Mutating a nanobody against the sulfurtransferase subunit TusB

The target, TusB from an unclassified gammaproteobacterium: MILHTFNKPKALVENLQFVLPDDTILLIEDGVYTLLDENLRKGDYDLFALEIDLKSRGIKIAQHDVSITYGKFVSLCAEADHISNWF

The starting binder, a 114-residue nanobody: DVQLQESGGGLVQAGGSLRLSCAASGSLSDMYSVGWWRQAPGKEREFVARIFRSGRITLADSVKGRFTISIDSAENTLALQMNRLKPEDTAVYYCFARDYRRYWGQGTQVTVSS

Here is the predicted structure of the unmutated complex.
């Protein structure tokens, strides 16, 4: 399983083809703005967003299951075989 | 920590049907996603089907129209109905559940004979 981080929505849109069904997406920094696009939110992938980045941008998500704390992010990193950071 | 146990695997003739079941020690409806992966001999584990907490379902192209995934919330079980089975569906089938962490069952063997 590869953990993919995206720090902006365009990075995700341009590189989504490299995300396999077994992989995980974590939105960080400005990447959390992806959640404002309904089509990208409902994609065929496991999608999480870093809680601190959501809060700092005032983004409120009704579904808390897409928001993770920094501690849970550390757990995701520990489970991943590789981490790919996209800018 | 969630424990997953698969059942319902076995030997079936091509064209036949089989229903897999997965019992969980934790609430499946509370998971971000739940699903089935499979691994054929000498191949990497591959995605079969997934249900997200929203109720949205995704299936691998190779099983669309033949496999159906569902949750029974009352019994807290995940099911995979497999119809029109082919020899290429032969694999160990793994139950999968995820909050932010990933939990795997031990697998159940499905063998489809021609």
């Amino acid at each position: 399983m590869i953990l993919h981080t995206f720090n902006k929505p365009k990075a995700l849109v341009e590189n989504l083809q490299f995300v396999l069904p077994d992989d995980t997406i974590l939105l960080i920094e400005d990447g959390v703005y992806t959640l404002l696009d309904e089509n990208l939110r409902k994609g065929d992938y496991d999608l999480f967003a870093l809680e601190i980045d959501l809060k700092s941008r005032g983004i409120k998500i009704a579904q808390h299951d897409v928001s993770i704390t920094y501690g849970k992010f550390v757990s995701l990193c520990a489970e991943a075989d590789h981490i790919s950071n996209w800018f | 920590d969630v424990q997953l146990q698969e059942s319902g695997g076995g030997l079936v003739q091509a064209g036949g049907s089989l229903r897999l079941s997965c019992a969980a020690s934790g609430s499946l409806s509370d998971m971000y996603s739940v699903g089935w992966w499979r691994q054929a001999p000498g191949k990497e584990r591959e995605f079969v089907a997934r249900i997200f907490r929203s109720g949205r379902i995704t299936l691998a192209d190779s099983v669309k129209g033949r496999f159906t995934i569902s949750i029974d919330s009352a019994e807290n079980t995940l099911a995979l109905q497999m119809n029109r089975l082919k020899p290429e569906d032969t694999a160990v089938y793994y139950c999968f559940a995820r909050d932010y962490r990933r939990y795997w069952g031990q697998g159940t063997q499905v063998t489809v004979s021609s």

The site on TusB includes loop residues Met1, Pro21 to Asp23, Gly43 to Asp46 and Ile68, strand residues Thr24 and Phe48, and helix residues Lys42, Asp65, Val66, Lys72, Ser75, Leu76 and Glu79. Numbering runs sequentially along each chain, not by an antibody scheme. All structures and binding effects here are computed, not measured, and may be mistaken. Each trial mutates the reference, meaning the best binder so far, and is compared with it.

1. What does Arg50Trp do? The binder's Arg50, in CDR2, forms salt bridges with the target's Asp44 and Asp46 and a hydrogen bond to the Pro21 backbone. The mutation is predicted to impair binding severely, and no reliable complex emerges. A bulky, neutral indole probably cannot replace a positive charge shared between two carboxylates.

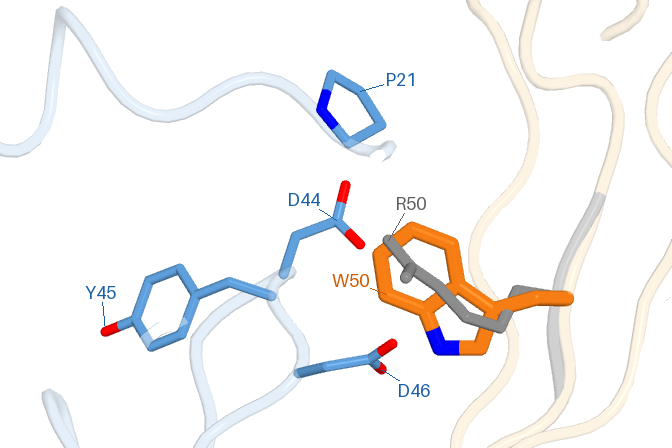
Arg50Trp laid onto the reference pose near Pro21, Asp44, Tyr45 and Asp46, with the old side chain gray, the new one orange and target residues blue. Only one of the repeated predictions is pictured each time, with dashes for its possible hydrogen bonds; the discussion ignores those that don't recur across predictions.

2. How does Arg56Phe+Arg102Met fare? Arg56 in CDR2 lies against the target's Lys42 and hydrogen-bonds to the Lys42 and Gly43 backbone. Arg102 in CDR3 contacts the target's Met1, Asp22 (including a salt bridge) and Glu79. The result is a large predicted loss, with no dependable pose. Both replacements give up charge and hydrogen-bond donors, and either could be responsible.

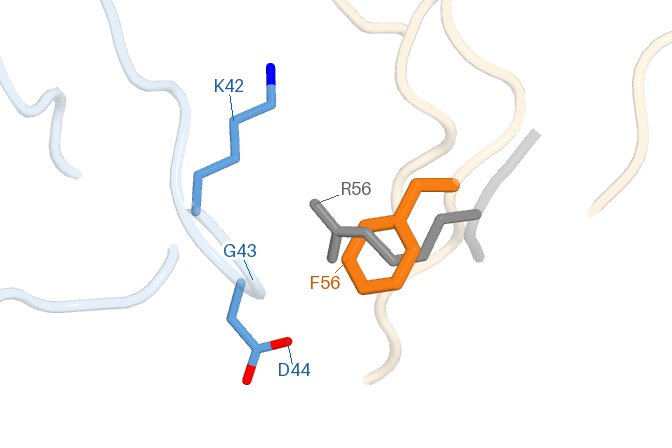
Arg56Phe beside the target's Lys42, Gly43 and Asp44.

3. What follows from Ser33Thr? Ser33 in CDR1 hydrogen-bonds to the target's Asp46. Predicted binding is essentially unchanged, and the reference stays. Thr33 only grazes Asp46, but a small hydroxyl side chain with an extra methyl appears to be tolerated.

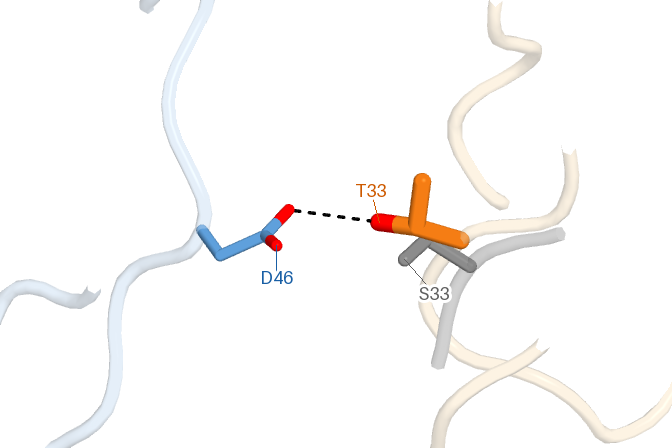
Ser33Thr next to the target's Asp46.

4. What is the effect of Tyr32Leu+Thr58Tyr+Tyr100Met? Tyr32 in CDR1 rests on the target's Asp46, Phe48 and Asp65 and hydrogen-bonds to the Leu47 backbone. Thr58 in CDR2 hydrogen-bonds to the target's Asp44, while Tyr100 in CDR3 leans on Lys72 and Ser75. The combination is expected to reduce affinity. The binder shifts, bringing Leu32 to the target's Lys42, Tyr58 to Pro21 and Met100 to Arg41. Its Phe52, Ser54 and Arg56 gain contacts with Asp44, but these apparently do not repay losses that include the Ser33–Asp46 and Arg50–Asp44 bonds.

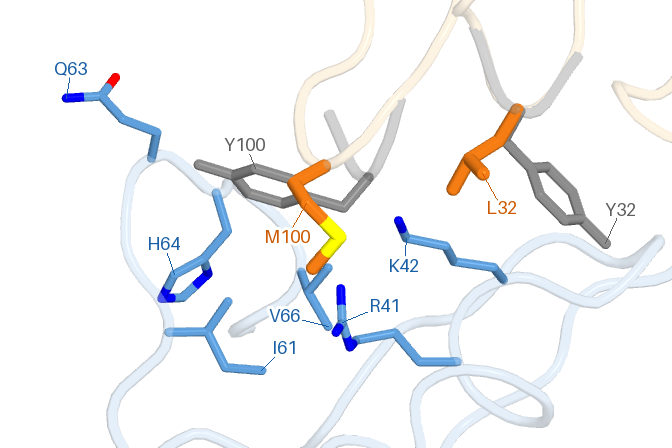
Tyr100Met and Tyr32Leu, with the old binder laid onto the new pose, near the target's Arg41, Lys42, Ile61, Gln63, His64 and Val66.

5. How does Ser33His+Arg53Lys compare? Ser33 bonds to the target's Asp46, and Arg53 in CDR2 lies against Asp65 in a salt bridge. The predicted effect is negative. His33 still hydrogen-bonds to Asp46, but Lys53 hardly reaches Asp65, and the binder's Phe47 and Phe52 lose contact with the target's Pro21 and Tyr45. Lysine's shorter reach or histidine's bulk may be the cause.

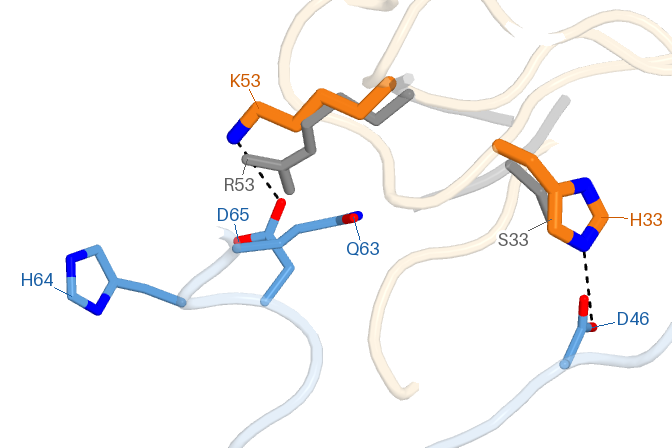
Arg53Lys and Ser33His near the target's Asp46, Gln63, His64 and Asp65.

6. What happens with Asp99Asn? Asp99 in CDR3 only brushes the target's Phe48. The variant scores about level with the reference in predicted binding and is not kept. Asn99 is just as peripheral. The binder's Tyr32 gains contact with the target's Val66, while Arg53, Arg56 and Arg101 each lose a contact. Removing this negative charge seems to offer little in itself.

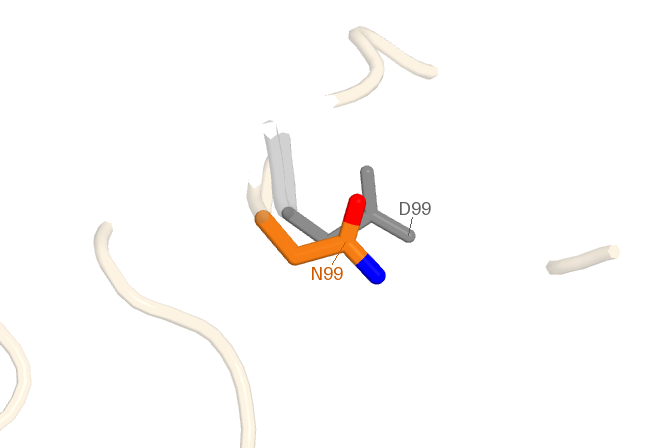
Asp99Asn, with no target residue close enough to be drawn.

7. What comes of Ser33Ile+Arg56Gly+Asp99Ser? Ser33 bonds to the target's Asp46, Arg56 to the Lys42 and Gly43 backbone, and Asp99 skims Phe48. Affinity is expected to fall sharply, and the binder cannot be placed with confidence. Isoleucine has no hydroxyl and glycine no side chain, so the lost hydrogen bonds are plausible causes.

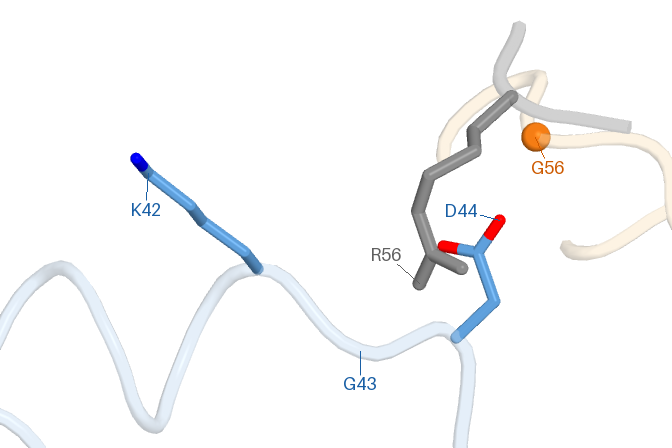
Arg56Gly beside the target's Lys42, Gly43 and Asp44.

8. Where does Thr58Lys+Tyr100Arg+Arg102Gln rank? Thr58 bonds to the target's Asp44, Tyr100 rests against Lys72 and Ser75, and Arg102 contacts Met1, Asp22 and Glu79. It scores far below the reference in predicted binding and yields no trustworthy pose. Arg100 may be repelled by Lys72, and Gln102 cannot form a salt bridge, so extra positive charge is no general recipe for this acidic site.

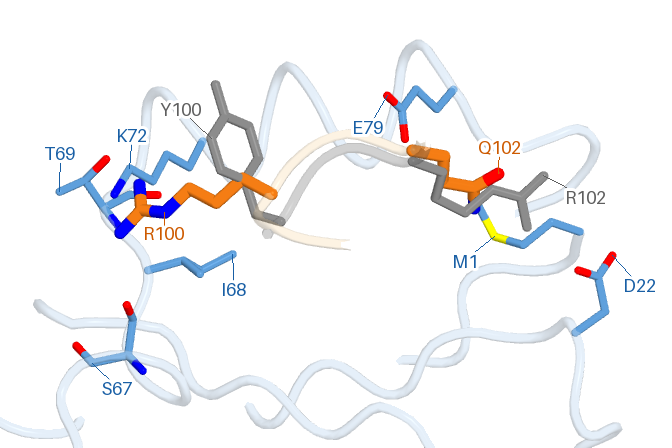
Tyr100Arg and Arg102Gln laid onto the reference pose near the target's Met1, Asp22, Ile68, Lys72 and Glu79.

9. What does Tyr32Asn+Thr58Ser do? Tyr32 spans the target's Asp46, Leu47, Phe48 and Asp65, and Thr58 both touches and hydrogen-bonds to Asp44. The pair is predicted to improve binding and becomes the reference. Asn32 retains contact with Phe48, and Ser58 keeps the hydrogen bond. The binder's Phe52 and Arg56 now engage Asp44, and Arg98 bonds to the target's Asp23 backbone. However, the Arg50–Asp44 and Arg98–Asp46 salt bridges lapse. Smaller polar side chains may let the loops settle differently, though neither mutation can take sole credit.

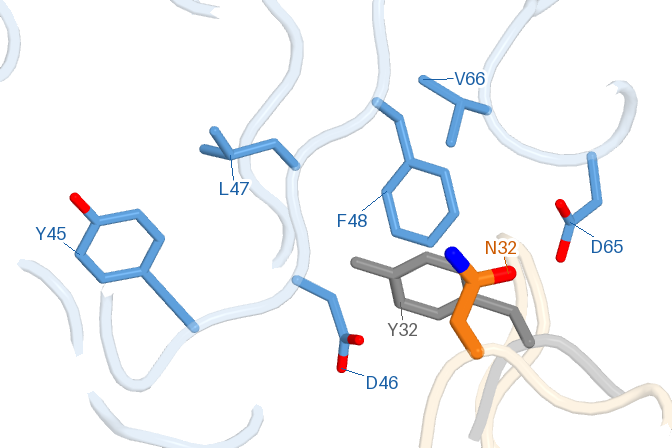
Tyr32Asn near the target's Tyr45, Asp46, Leu47, Phe48, Asp65 and Val66.

10. What is the effect of Asp99Thr? Asp99 sits at the margin, just reaching the target's Phe48. There is a predicted gain, and Thr99 is carried forward. It makes no firmer contact, and the binder's Arg56 loses its bond to the target's Gly43, so the contacts do not explain the result. Nor does charge removal alone, given the neutral outcome of Asp99Asn.

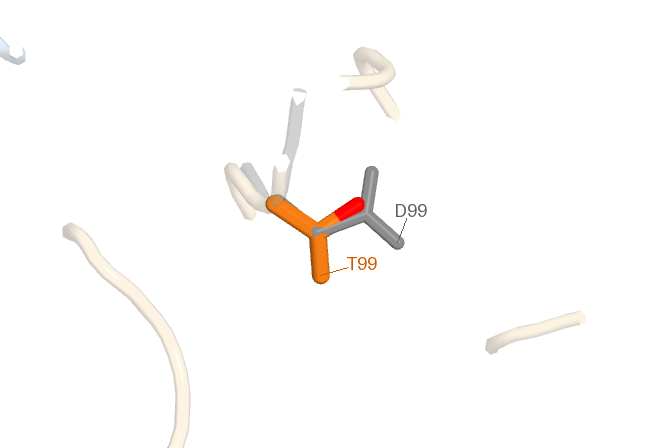
Asp99Thr, with no target residue near enough to be shown.

11. How does Ser33Phe+Phe52Ala+Tyr100Phe fare? Ser33 bonds to the target's Asp46, and Phe52 in CDR2 covers Asp44, Tyr45 and Asp46. In this reference, Tyr100 nestles among the target's Phe48, Ile68, Lys72 and Leu76. The predicted effect is strongly negative, with no credible complex. Crowding at position 33, a gap at 52 or the missing hydroxyl at 100 could each contribute.

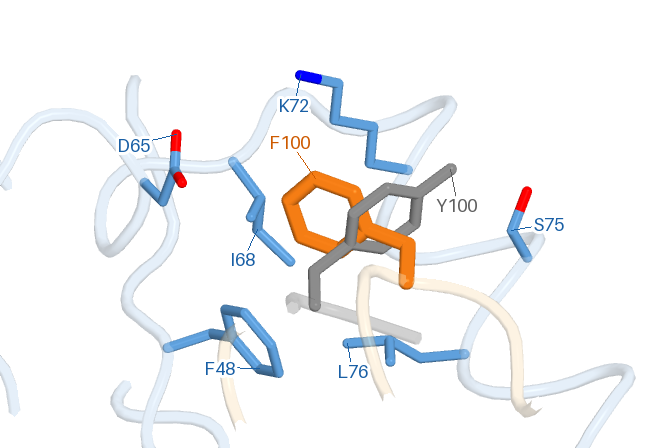
Tyr100Phe among the target's Phe48, Asp65, Ile68, Lys72, Ser75 and Leu76.

12. What follows from Arg50Glu+Phe96Leu+Arg102Leu? Arg50 now bonds to the target's Pro21 backbone and pairs with Asp46. Phe96 in CDR3 grazes the target's Asp22, while Arg102 pairs with Asp22 and touches Met1. The trio is expected to reduce affinity greatly, and its placement is uncertain. Two salt bridges become impossible, and Glu50 would probably be repelled by Asp44 and Asp46.

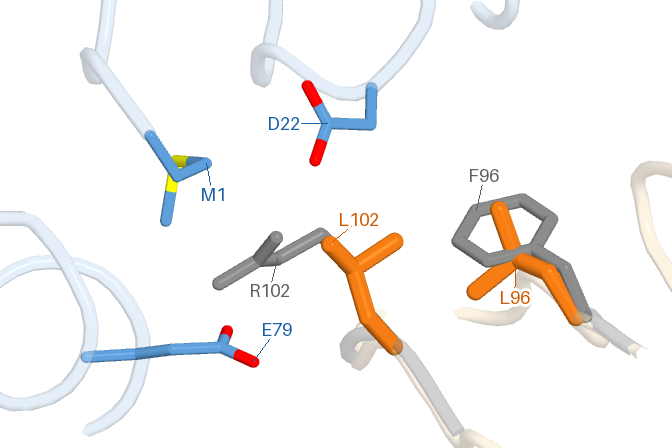
Arg102Leu and Phe96Leu laid onto the reference pose near the target's Met1, Asp22 and Glu79.

13. How does Ser33Thr+Ser54Asp+Thr99Asn compare? Ser33 bonds to the target's Asp46, Ser54 in CDR2 has no consistent partner, and Thr99 brushes Phe48. The combination is expected to enhance affinity and becomes the reference. Thr33 keeps the Asp46 bond, Asp54 just reaches the target's Lys42, and Asn99 remains marginal. The binder's Asn32 now hydrogen-bonds to both the side chain and backbone of the target's Asp65, while Trp37, Phe52 and Arg56 each shed a contact. The new Asn32 bonds, or attraction between Asp54 and Lys42, may help, but no single mutation is shown to be responsible.

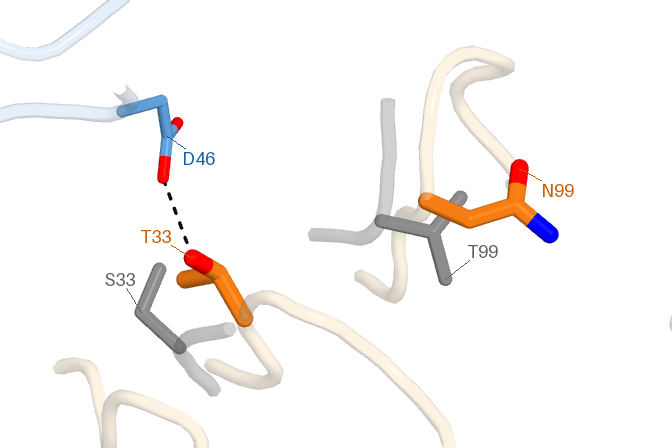
Ser33Thr and Thr99Asn, with the target's Asp46.

14. What happens with Arg56Ser? Arg56 lies along the target's Lys42 and bonds to the Lys42 and Gly43 backbone. This mutation alone gives a large predicted loss and no reliable pose. Serine is probably too short to reach those carbonyls. A need for long-reaching hydrogen-bond donors also fits the trials containing Phe56 and Gly56.

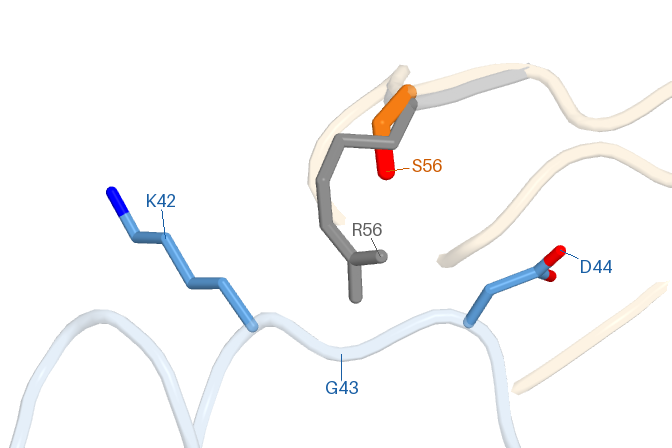
Arg56Ser laid onto the reference pose beside the target's Lys42, Gly43 and Asp44.

15. What comes of Arg50Val+Tyr100Leu? In this reference, Arg50 bridges the target's Asp44 and Asp46 and bonds to the Pro21 and Asp44 backbone. Tyr100 rests against the target's Lys72 and Ser75. The variant scores far below the reference in predicted binding, without a dependable pose. Valine can supply none of the arginine's polar bonds, which may be explanation enough and leaves the effect of Leu100 unknown.

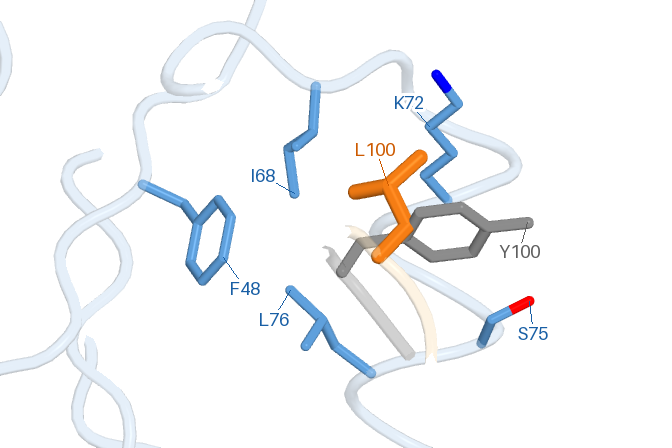
Tyr100Leu laid onto the reference pose near the target's Phe48, Ile68, Lys72, Ser75 and Leu76.

16. What does Arg98His do? Arg98 in CDR3 stretches across the target's Thr24, Asp46 and Phe48, hydrogen-bonding to Thr24 and forming a salt bridge with Asp46. The mutation is predicted to impair binding severely, and no convincing complex forms. Histidine is shorter and mostly neutral, so it probably cannot serve all three partners.

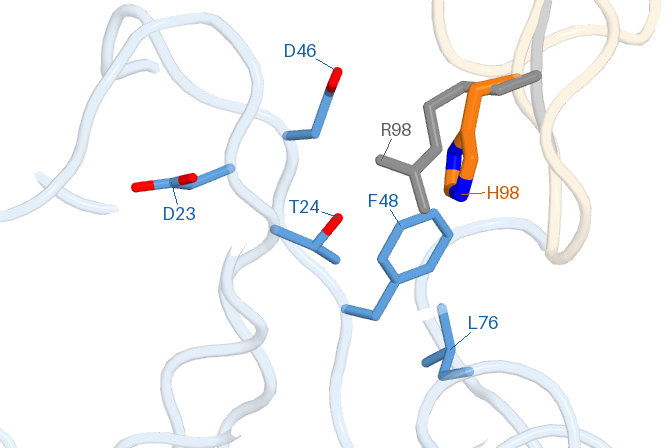
Arg98His laid onto the reference pose near the target's Asp23, Thr24, Asp46, Phe48 and Leu76.

17. What is the effect of Arg50Ser? Arg50 ties together the target's Pro21, Asp44 and Asp46. The predicted loss is large, and the pose is unresolved. A small polar residue does no better than bulky tryptophan, or the variants carrying valine or glutamate, suggesting that this position needs both length and positive charge.

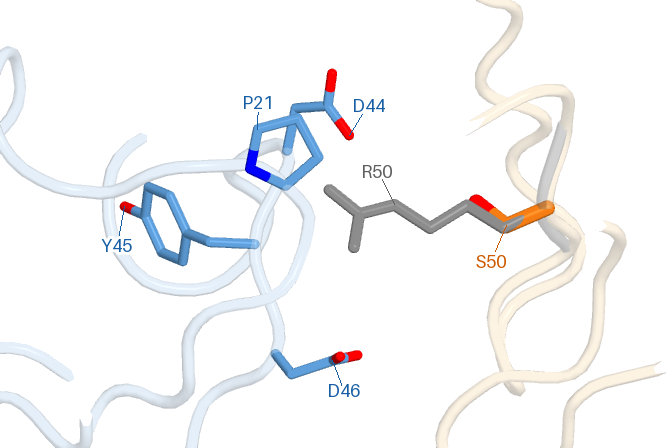
Arg50Ser laid onto the reference pose near the target's Pro21, Asp44, Tyr45 and Asp46.

The best design comes from trial 13 and differs from the start by Tyr32Asn+Ser33Thr+Ser54Asp+Thr58Ser+Asp99Asn. Its predicted binding is far better than the starting binder's, and its interface is modelled with confidence.

Its sequence: DVQLQESGGGLVQAGGSLRLSCAASGSLSDMNTVGWWRQAPGKEREFVARIFRDGRISLADSVKGRFTISIDSAENTLALQMNRLKPEDTAVYYCFARNYRRYWGQGTQVTVSS

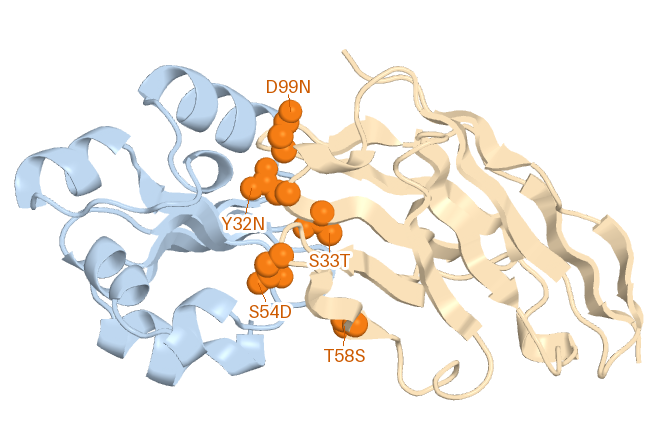
The whole final complex, with the target pale blue, the binder pale orange and the side chains that differ from the start as orange spheres.

The predictions favor a binder that meets TusB's acidic loop with well-placed arginines. The binder's Arg50 bridges Asp44 and Asp46, Arg98 spans Thr24, Asp46 and Phe48, and Arg56 holds the Lys42 and Gly43 backbone. Replacing any one of them alone causes a large predicted loss. Binder residues Arg53, Arg102, Phe52 and Tyr100, facing the target's Asp65, Met1, Tyr45 and Lys72 respectively, also look worth keeping, although they are only ever changed in combination.

Around this core, the predictions favor small polar residues: asparagine at binder position 32 to bond with the target's Asp65, and serine or threonine at 33 and 58 to bond with Asp46 and Asp44. Peripheral positions leave more freedom, with 54 accepting aspartate and 99 accepting threonine or asparagine. The changes to avoid are shortening or neutralizing the core arginines and, on the weaker evidence of combined mutations, putting bulky side chains at 33 or 58 or a negative charge opposite Asp44 and Asp46.